Student: The target is the archaeal RNase P subunit p30 from Acidianus: MLIEPCILNFKIKHFLKKAGYDEAFIESKDSNSRISRITIVAKDKNTLFNNIKLYSGNKLIFCKPLTEEILRICVSYNKVNAITVDNVNFHLFKRRAMLNLIRLHDKTIEVILPYSSSYIIYKFIIWGYKWIRNILFSSCAKDFNEIWNPLSKVNYLILHGADYEMATYWVFKSPQVFLNNVSSNYY

The starting design is a 66-residue minibinder: MIPEESIEELFEAAKGEPEVEEALRKALEQPDKAKKVAQIQHIAFYVGGDIYEKLQEKGFFKYLLS

Structure prediction before any mutation:
């Protein structure tokens, strides 16, 4: 099953099938489907835990930490399903101690393709071979022009240093692996 | 390979879908070459037929990266 991990606007859902996706995780506060997601942007513990309490069990929980303290919590806390990164918070991941912590807890990292520089994509590809066991390379699309079809994602990752096997794994397998892991823990 | 002909072929394939045409115009304005290529490949795959394969065979994406 081919999955786009991040769609911000349900109105573009109808483009997904022809773009090559069978399913998507759609950002929504109102849906109770386990394929709906919530992105928690957090600087502090109160914001993080209040939103987790509100949405846990009903949605896929993605955290975009804005401080190192919140990143450390998200890495170790099992109710956070994945950690979202782009240009805004990439600087928090540069320390080896943080990469070791991510590896230790086997936390999934979501990299936002349109809002991440080529340098960020390159670094997460390198770190994905050793430190980060599961990476989602997401469109986070609001409009048609922001949807990245699966093969354009593969080509983009190869351009940034991934071999064909890993690029196809991250695009075609990693989202399903993530969903299966979250679903097996839903009880 | 002539880039203008390749661009015209893309617009012709996108004809009749305003959101796709607008996406193509925006992709051509993308200053990051790697993202431009990814965006144009997305459109080429979306419009279907053998447009992606034709552009790849002509070296169009390699040209955009140069």
């Amino acid at each position: 099953m081919l999955i786009e991990p991040c769609i911000l606007n349900f109105k573009i859902k109808h483009f997904l099938k022809k773009a090559g996706y069978d399913e998507a995780f759609i950002e929504s506060k109102d849906s109770n489907s386990r394929i709906s997601r919530i992105t928690i942007v957090a600087k502090d513990k109160n914001t993080l835990f209040n939103n987790i309490k509100l949405y846990s069990g009903n949605k896929l929980i993605f955290c975009k930490p804005l401080t190192e303290e919140i990143l450390r919590i998200c890495v170790s806390y099992n109710k956070v399903n994945a950690i979202t990164v782009d240009n805004v918070n990439f600087h928090l991941f540069k320390r080896r101690a943080m990469l070791n912590l991510i590896r230790l807890h086997d936390k999934t990292i979501e990299v936002i393709l349109p809002y991440s520089s080529s340098y960020i994509i390159y670094k997460f590809i390198i770190w994905g071979y050793k430190w980060i066991r599961n990476i989602l390379f997401s469109s986070c699309a609001k409009d048609f022009n922001e949807i990245w079809n699966p093969l354009s994602k593969v080509n983009y990752l190869i351009l940034h240093g991934a071999d064909y096997e890993m690029a196809t794994y991250w695009v075609f397998k990693s989202p399903q692996v993530f969903l299966n892991n979250v679903s097996s823990n839903y009880y | 390979m002539i880039p203008e002909e390749s661009i015209e072929e893309l617009f012709e394939a996108a004809k009749g879908e305003p959101e796709v045409e607008e996406a193509l115009r925006k992709a051509l304005e993308q200053p990051d070459k790697a993202k431009k290529v990814a965006q144009i490949q997305h459109i080429a795959f979306y419009v279907g037929g053998d447009i992606y394969e034709k552009l790849q065979e002509k070296g169009f994406f390699k040209y955009l990266l140069s």

Where do they meet?

Tutor: Binder helices 2 and 3 cover a largely hydrophobic target surface that includes Phe15, Phe144, Trp148, Leu151 and Tyr156, with Asn155 and exposed backbone offering hydrogen bonds. All structures here are computed, so every effect on binding is a prediction rather than a measurement.

Student: Taking that design as the parent sequence, would you expect K35L with Y52M to destabilise the complex?

Tutor: Yes, it is likely destabilised severely. Binder Lys35 hydrogen-bonds to the target backbone at Pro114 and Ser116 and rests against Trp148 and Tyr156, while binder Tyr52 hydrogen-bonds to target Asn155. The variant has no reliable bound arrangement. Losing those polar groups is a plausible cause, though the two effects cannot be separated.

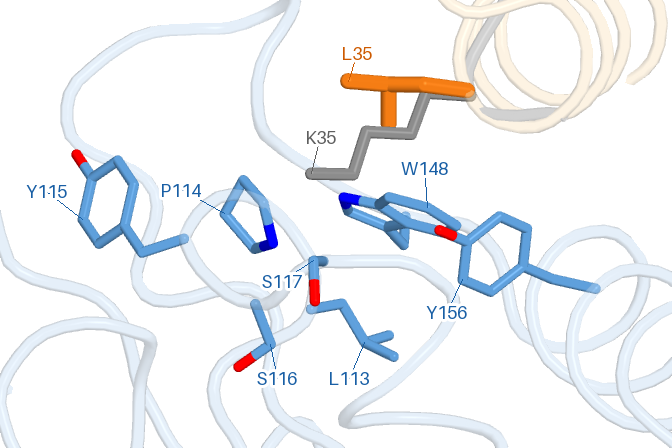
K35L near target Pro114, Ser116, Trp148 and Tyr156, with the old side chain gray, the new one orange and target residues blue. Each close-up shows one of several predicted models, with close polar atoms joined by dashes; the description keeps to bonds found in a majority of the models.

Student: Is it correct to say that the D50P, Y52F variant outperforms the parent sequence?

Tutor: No, it is predicted to underperform, and its placement is uncertain. Phenylalanine lacks the hydroxyl that binder Tyr52 offers target Asn155. Binder Asp50 has no steady target contact, but proline could reshape its loop.

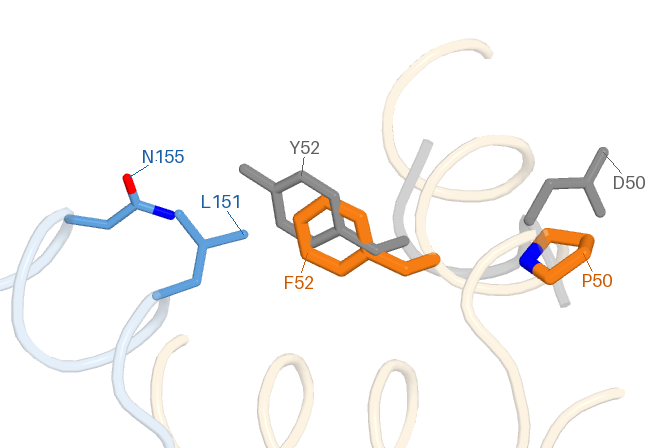
Y52F and D50P, with target Leu151 and Asn155.

Student: Would V20E with Y46M make the binder better?

Tutor: Probably not; it looks far worse, with no dependable docking. Binder Val20 and Tyr46 both lie against target Phe144, and the tyrosine also meets target Phe15, Lys18 and Ala19. Adding a charge and removing a broad ring probably suits this greasy patch poorly.

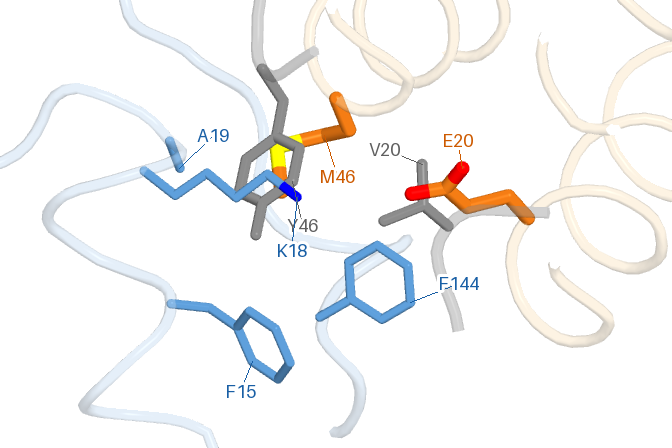
Y46M and V20E beside target Phe15, Lys18, Ala19 and Phe144.

Student: Describe the predicted binding consequence of H42L.

Tutor: Decline. It is a large one, leaving no trustworthy model of the complex. Binder His42, on helix 3, hydrogen-bonds to the target backbone at Phe144, Ile147 and Asn149. A leucine side chain cannot do that, and in this sequence apparently nothing compensates.

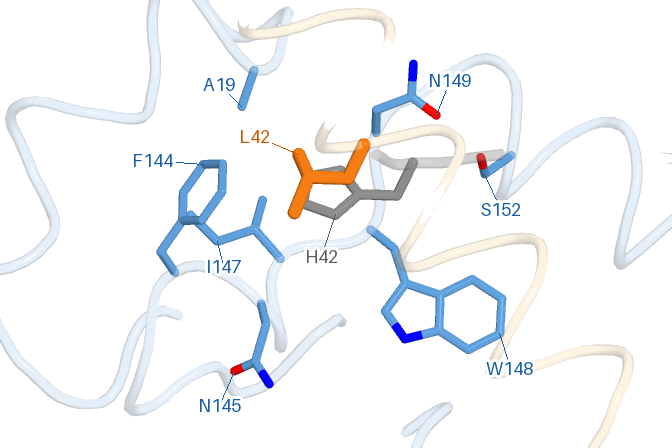
H42L among target Phe144, Ile147 and Asn149.

Student: Can you tell me whether E19K with V20E improves or worsens binding?

Tutor: It is predicted to worsen it greatly, and the binder finds no clear position. On helix 2, Glu19 leans on target Phe15, and Val20 on target Phe144. Both variants carrying V20E fare badly, suggesting that charge is unwelcome there, although each includes another change.

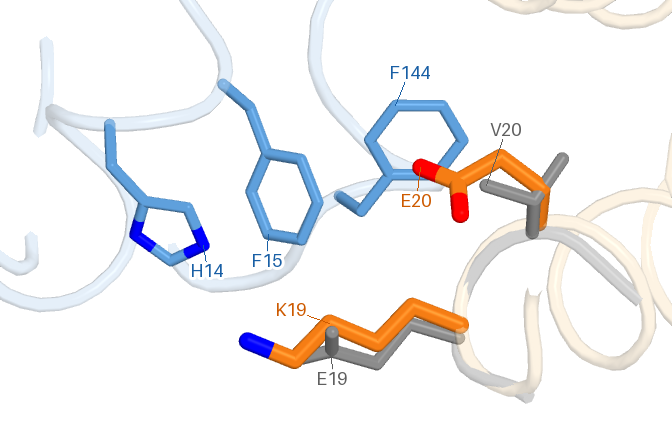
E19K and V20E laid onto the earlier design's pose, near target His14, Phe15 and Phe144.

Student: In which direction do A34P and A38P push binding?

Tutor: Steeply downward, by prediction. Binder Ala34 sits against target Tyr156, and binder Ala38 against target Trp148. Proline lacks the backbone hydrogen that a helix uses, so two may distort helix 3, which would explain why no convincing complex emerges.

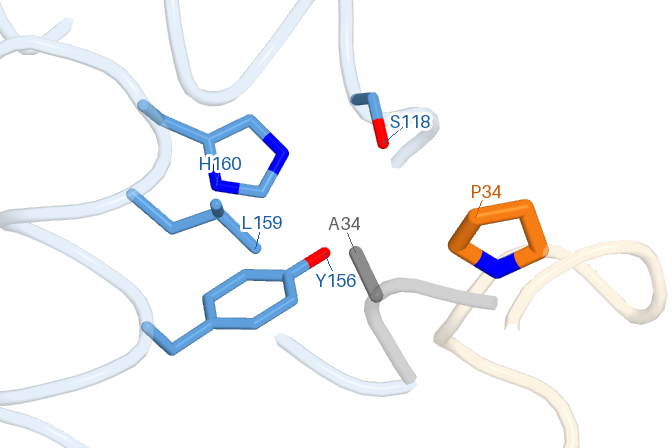
A34P laid onto the earlier design's pose, near target Tyr156 and Leu159.

Student: Would you expect K58R to destabilise the complex?

Tutor: No, it is likely stabilised. Neither lysine nor arginine at this helix 4 position makes steady contact with the target, so the contacts do not explain the gain. K58R joins the parent sequence.

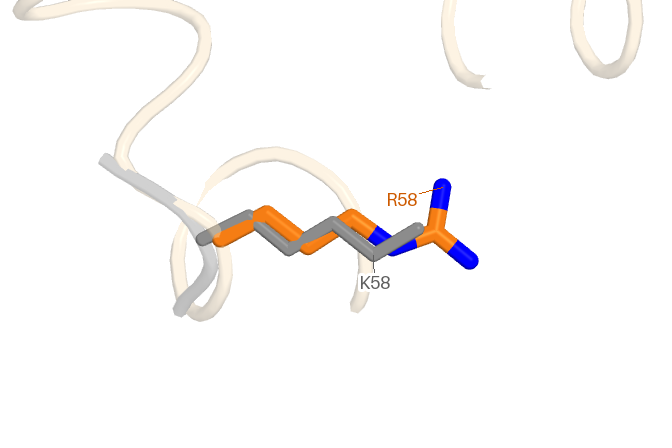
K58R, with no target residue close enough to draw.

Student: With Arg58 in the binder, does the H42L variant outperform the parent sequence?

Tutor: No, it is predicted to underperform badly, again without a settled binding mode. Arg58 does not seem to offset losing the histidine's hydrogen bonds to the target backbone.

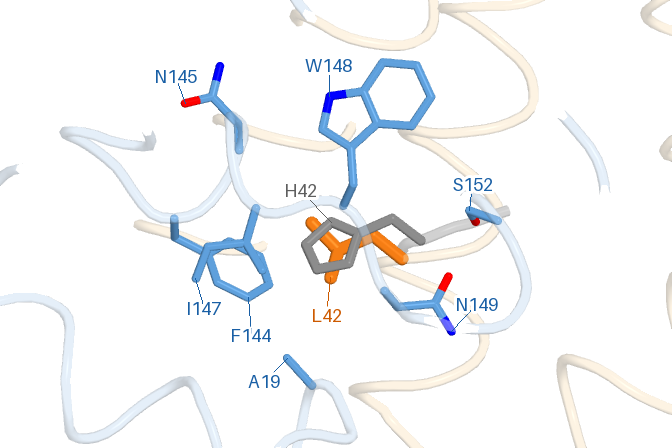
H42L in the Arg58 binder, with target Phe144, Ile147 and Asn149.

Student: Would A23N with D32Q make the binder better?

Tutor: Probably not; it looks much worse and cannot be placed reliably. Binder Ala23 nestles against target Phe144 and Asn145, where a larger, polar asparagine may not fit. Binder Asp32, in a loop, only grazes target Ser118, but its change could also contribute.

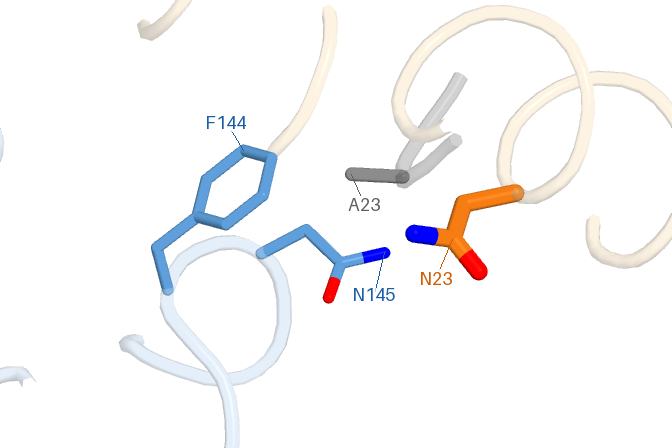
A23N beside target Phe144 and Asn145.

Student: What is the predicted consequence of H42L together with I43V?

Tutor: Improvement. Binder Leu42 gives up the histidine's hydrogen bonds and lies against target Phe144, Asn145 and Ile147. Binder Ile43 just brushes target Phe144, whereas Val43 has no steady contact. Target Ser152 gains hydrogen bonds from binder Gln41 and the Ala38 backbone, and binder Phe45 reaches target Ala19. Meanwhile, binder Lys35 loses its packing against target Pro114 and Tyr156, and Gln41 its bond to target Asn155.

Since H42L alone fares badly in the same parent sequence, I43V makes the difference, perhaps because a smaller neighbour lets helix 3 settle differently. What I43V does alone is unknown. Both changes are carried forward.

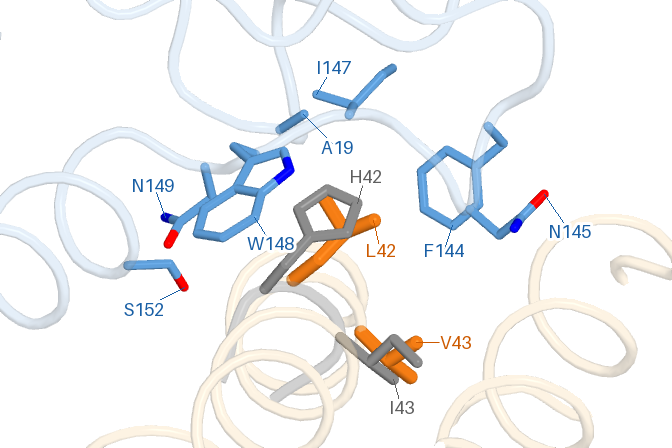
H42L and I43V, with target Phe144, Asn145, Ile147 and Ser152.

Student: Does A34F with Y46E improve or worsen binding?

Tutor: It worsens predicted binding sharply, leaving no credible docked structure. Phenylalanine may crowd target Tyr156 where alanine fits, while glutamate replaces an aromatic ring with a charge beside target Phe15 and Phe144. Either could be responsible.

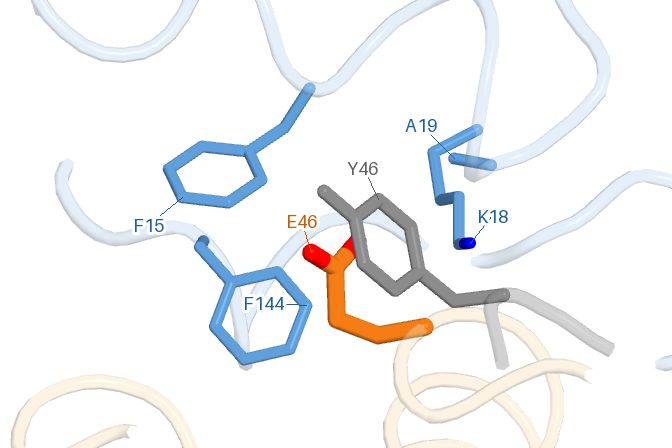
Y46E near target Phe15, Lys18, Ala19 and Phe144.

Student: In which direction do S6N and F45Y push binding?

Tutor: Upward, according to the prediction. Binder Tyr45 keeps the phenylalanine's contacts with target Ala19, Gly20, Asn149 and Leu151, and binder Lys26 now meets target Asn145. Position 6, on helix 1, has no steady target contact before or after. Tyrosine may suit its partly polar surroundings, but neither change can take sole credit. Both enter the parent sequence.

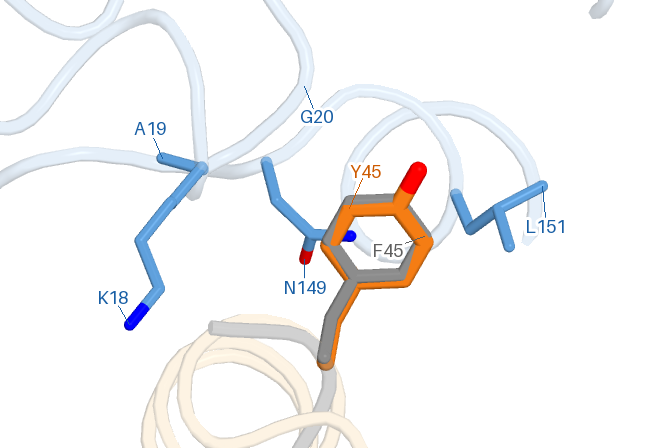
F45Y with target Ala19, Gly20, Asn149 and Leu151.

Student: Would you expect Y46W to destabilise the complex?

Tutor: Yes, likely by a lot, and the binder's position becomes uncertain. Binder Tyr46 fits among target Phe15, Lys18, Ala19 and Phe144. Tryptophan is aromatic too, but bulkier and without the hydroxyl. Alongside the methionine and glutamate variants, this suggests that the site prefers tyrosine's particular shape and chemistry.

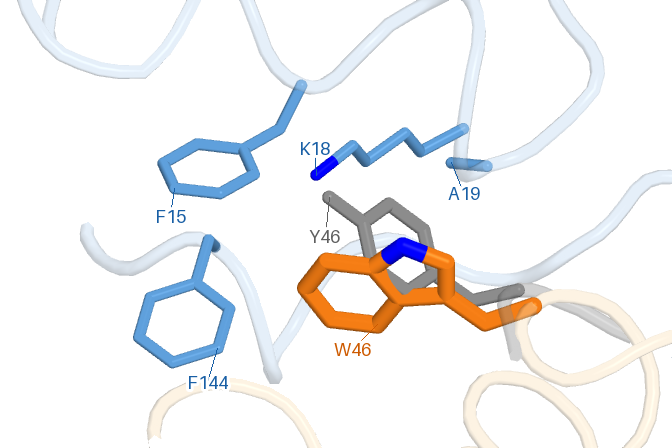
Y46W among target Phe15, Lys18, Ala19 and Phe144.

Student: Is it correct to say that the K26N, L65K variant outperforms the parent sequence?

Tutor: No, its computed performance is far poorer. Binder Lys26 rests against target Asn145, which the shorter asparagine hardly reaches. On helix 5, Leu65 skims target Leu159, while Lys65 has no steady contact. The bond from the binder's Ala38 backbone to target Ser152 also disappears, as does binder Tyr46's contact with target Ala19, so changes at the edge may disturb the centre.

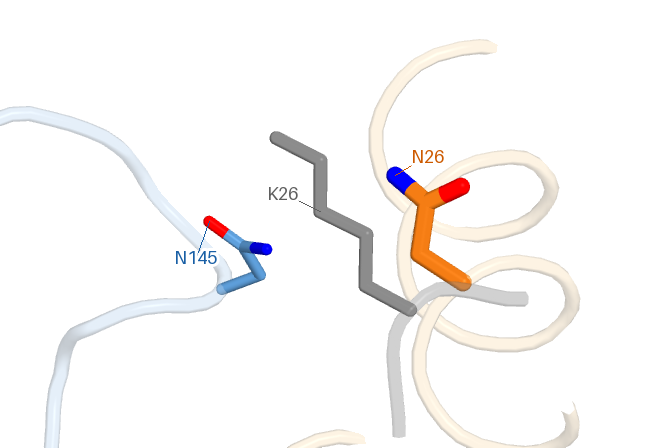
K26N beside target Asn145.

Student: Would L42P make the binder better?

Tutor: Probably not; it looks far worse, with no well-defined complex. Proline probably bends helix 3 and sacrifices the leucine's fit against target Phe144, Asn145 and Ile147.

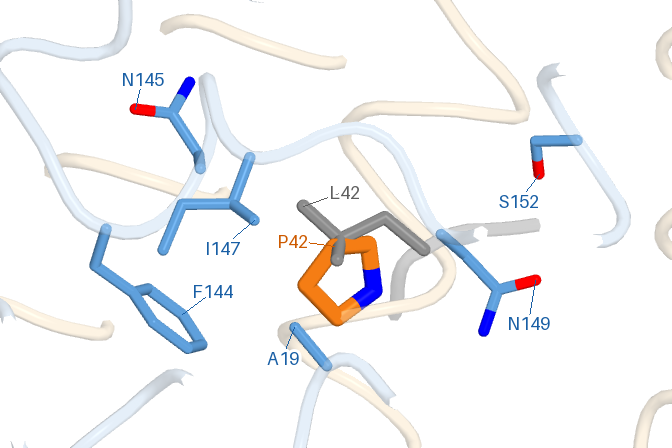
L42P near target Phe144, Asn145 and Ile147.

Student: Which design comes out best overall?

Tutor: The one carrying S6N, H42L, I43V, F45Y and K58R, which has a confidently modelled interface and is predicted to be far better than the start: MIPEENIEELFEAAKGEPEVEEALRKALEQPDKAKKVAQIQLVAYYVGGDIYEKLQERGFFKYLLS

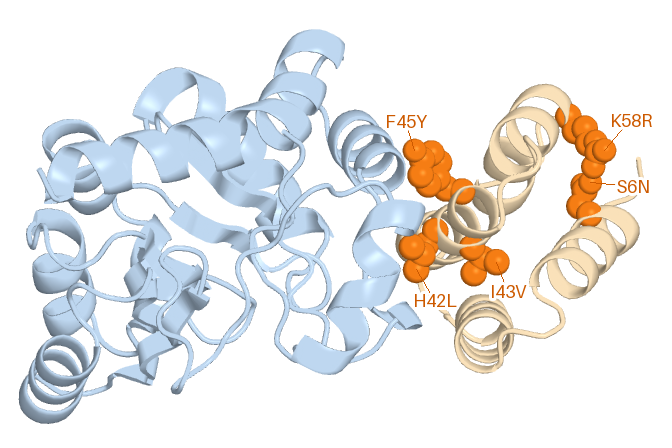
The final complex, with the target pale blue, the binder pale orange and side chains that differ from the start as orange spheres.

Student: What does this target want from a binder?

Tutor: The predictions favor an intact helix 3, with small Ala34 and Ala38 against target Tyr156 and Trp148. They favor binder Leu42 against target Phe144 and Ile147, but only alongside Val43. Binder Tyr45 covers target Ala19 and Leu151, and Tyr46 spans target Phe15 and Phe144. Helix 2 adds compact, nonpolar Val20 and Ala23 at target Phe144, and a long Lys26 reaching target Asn145.

Around that core, the models favor hydrogen-bonding side chains: binder Lys35 to the target's Pro114 backbone, Gln41 to target Ser152 and Asn155, and Tyr52 to target Asn155. They argue against proline in helix 3 and tryptophan at binder position 46. With less certainty, because those changes come in pairs, they also argue against new charges facing target Phe144, enlarging the interface alanines, and removing the polar groups of binder Lys35 and Tyr52.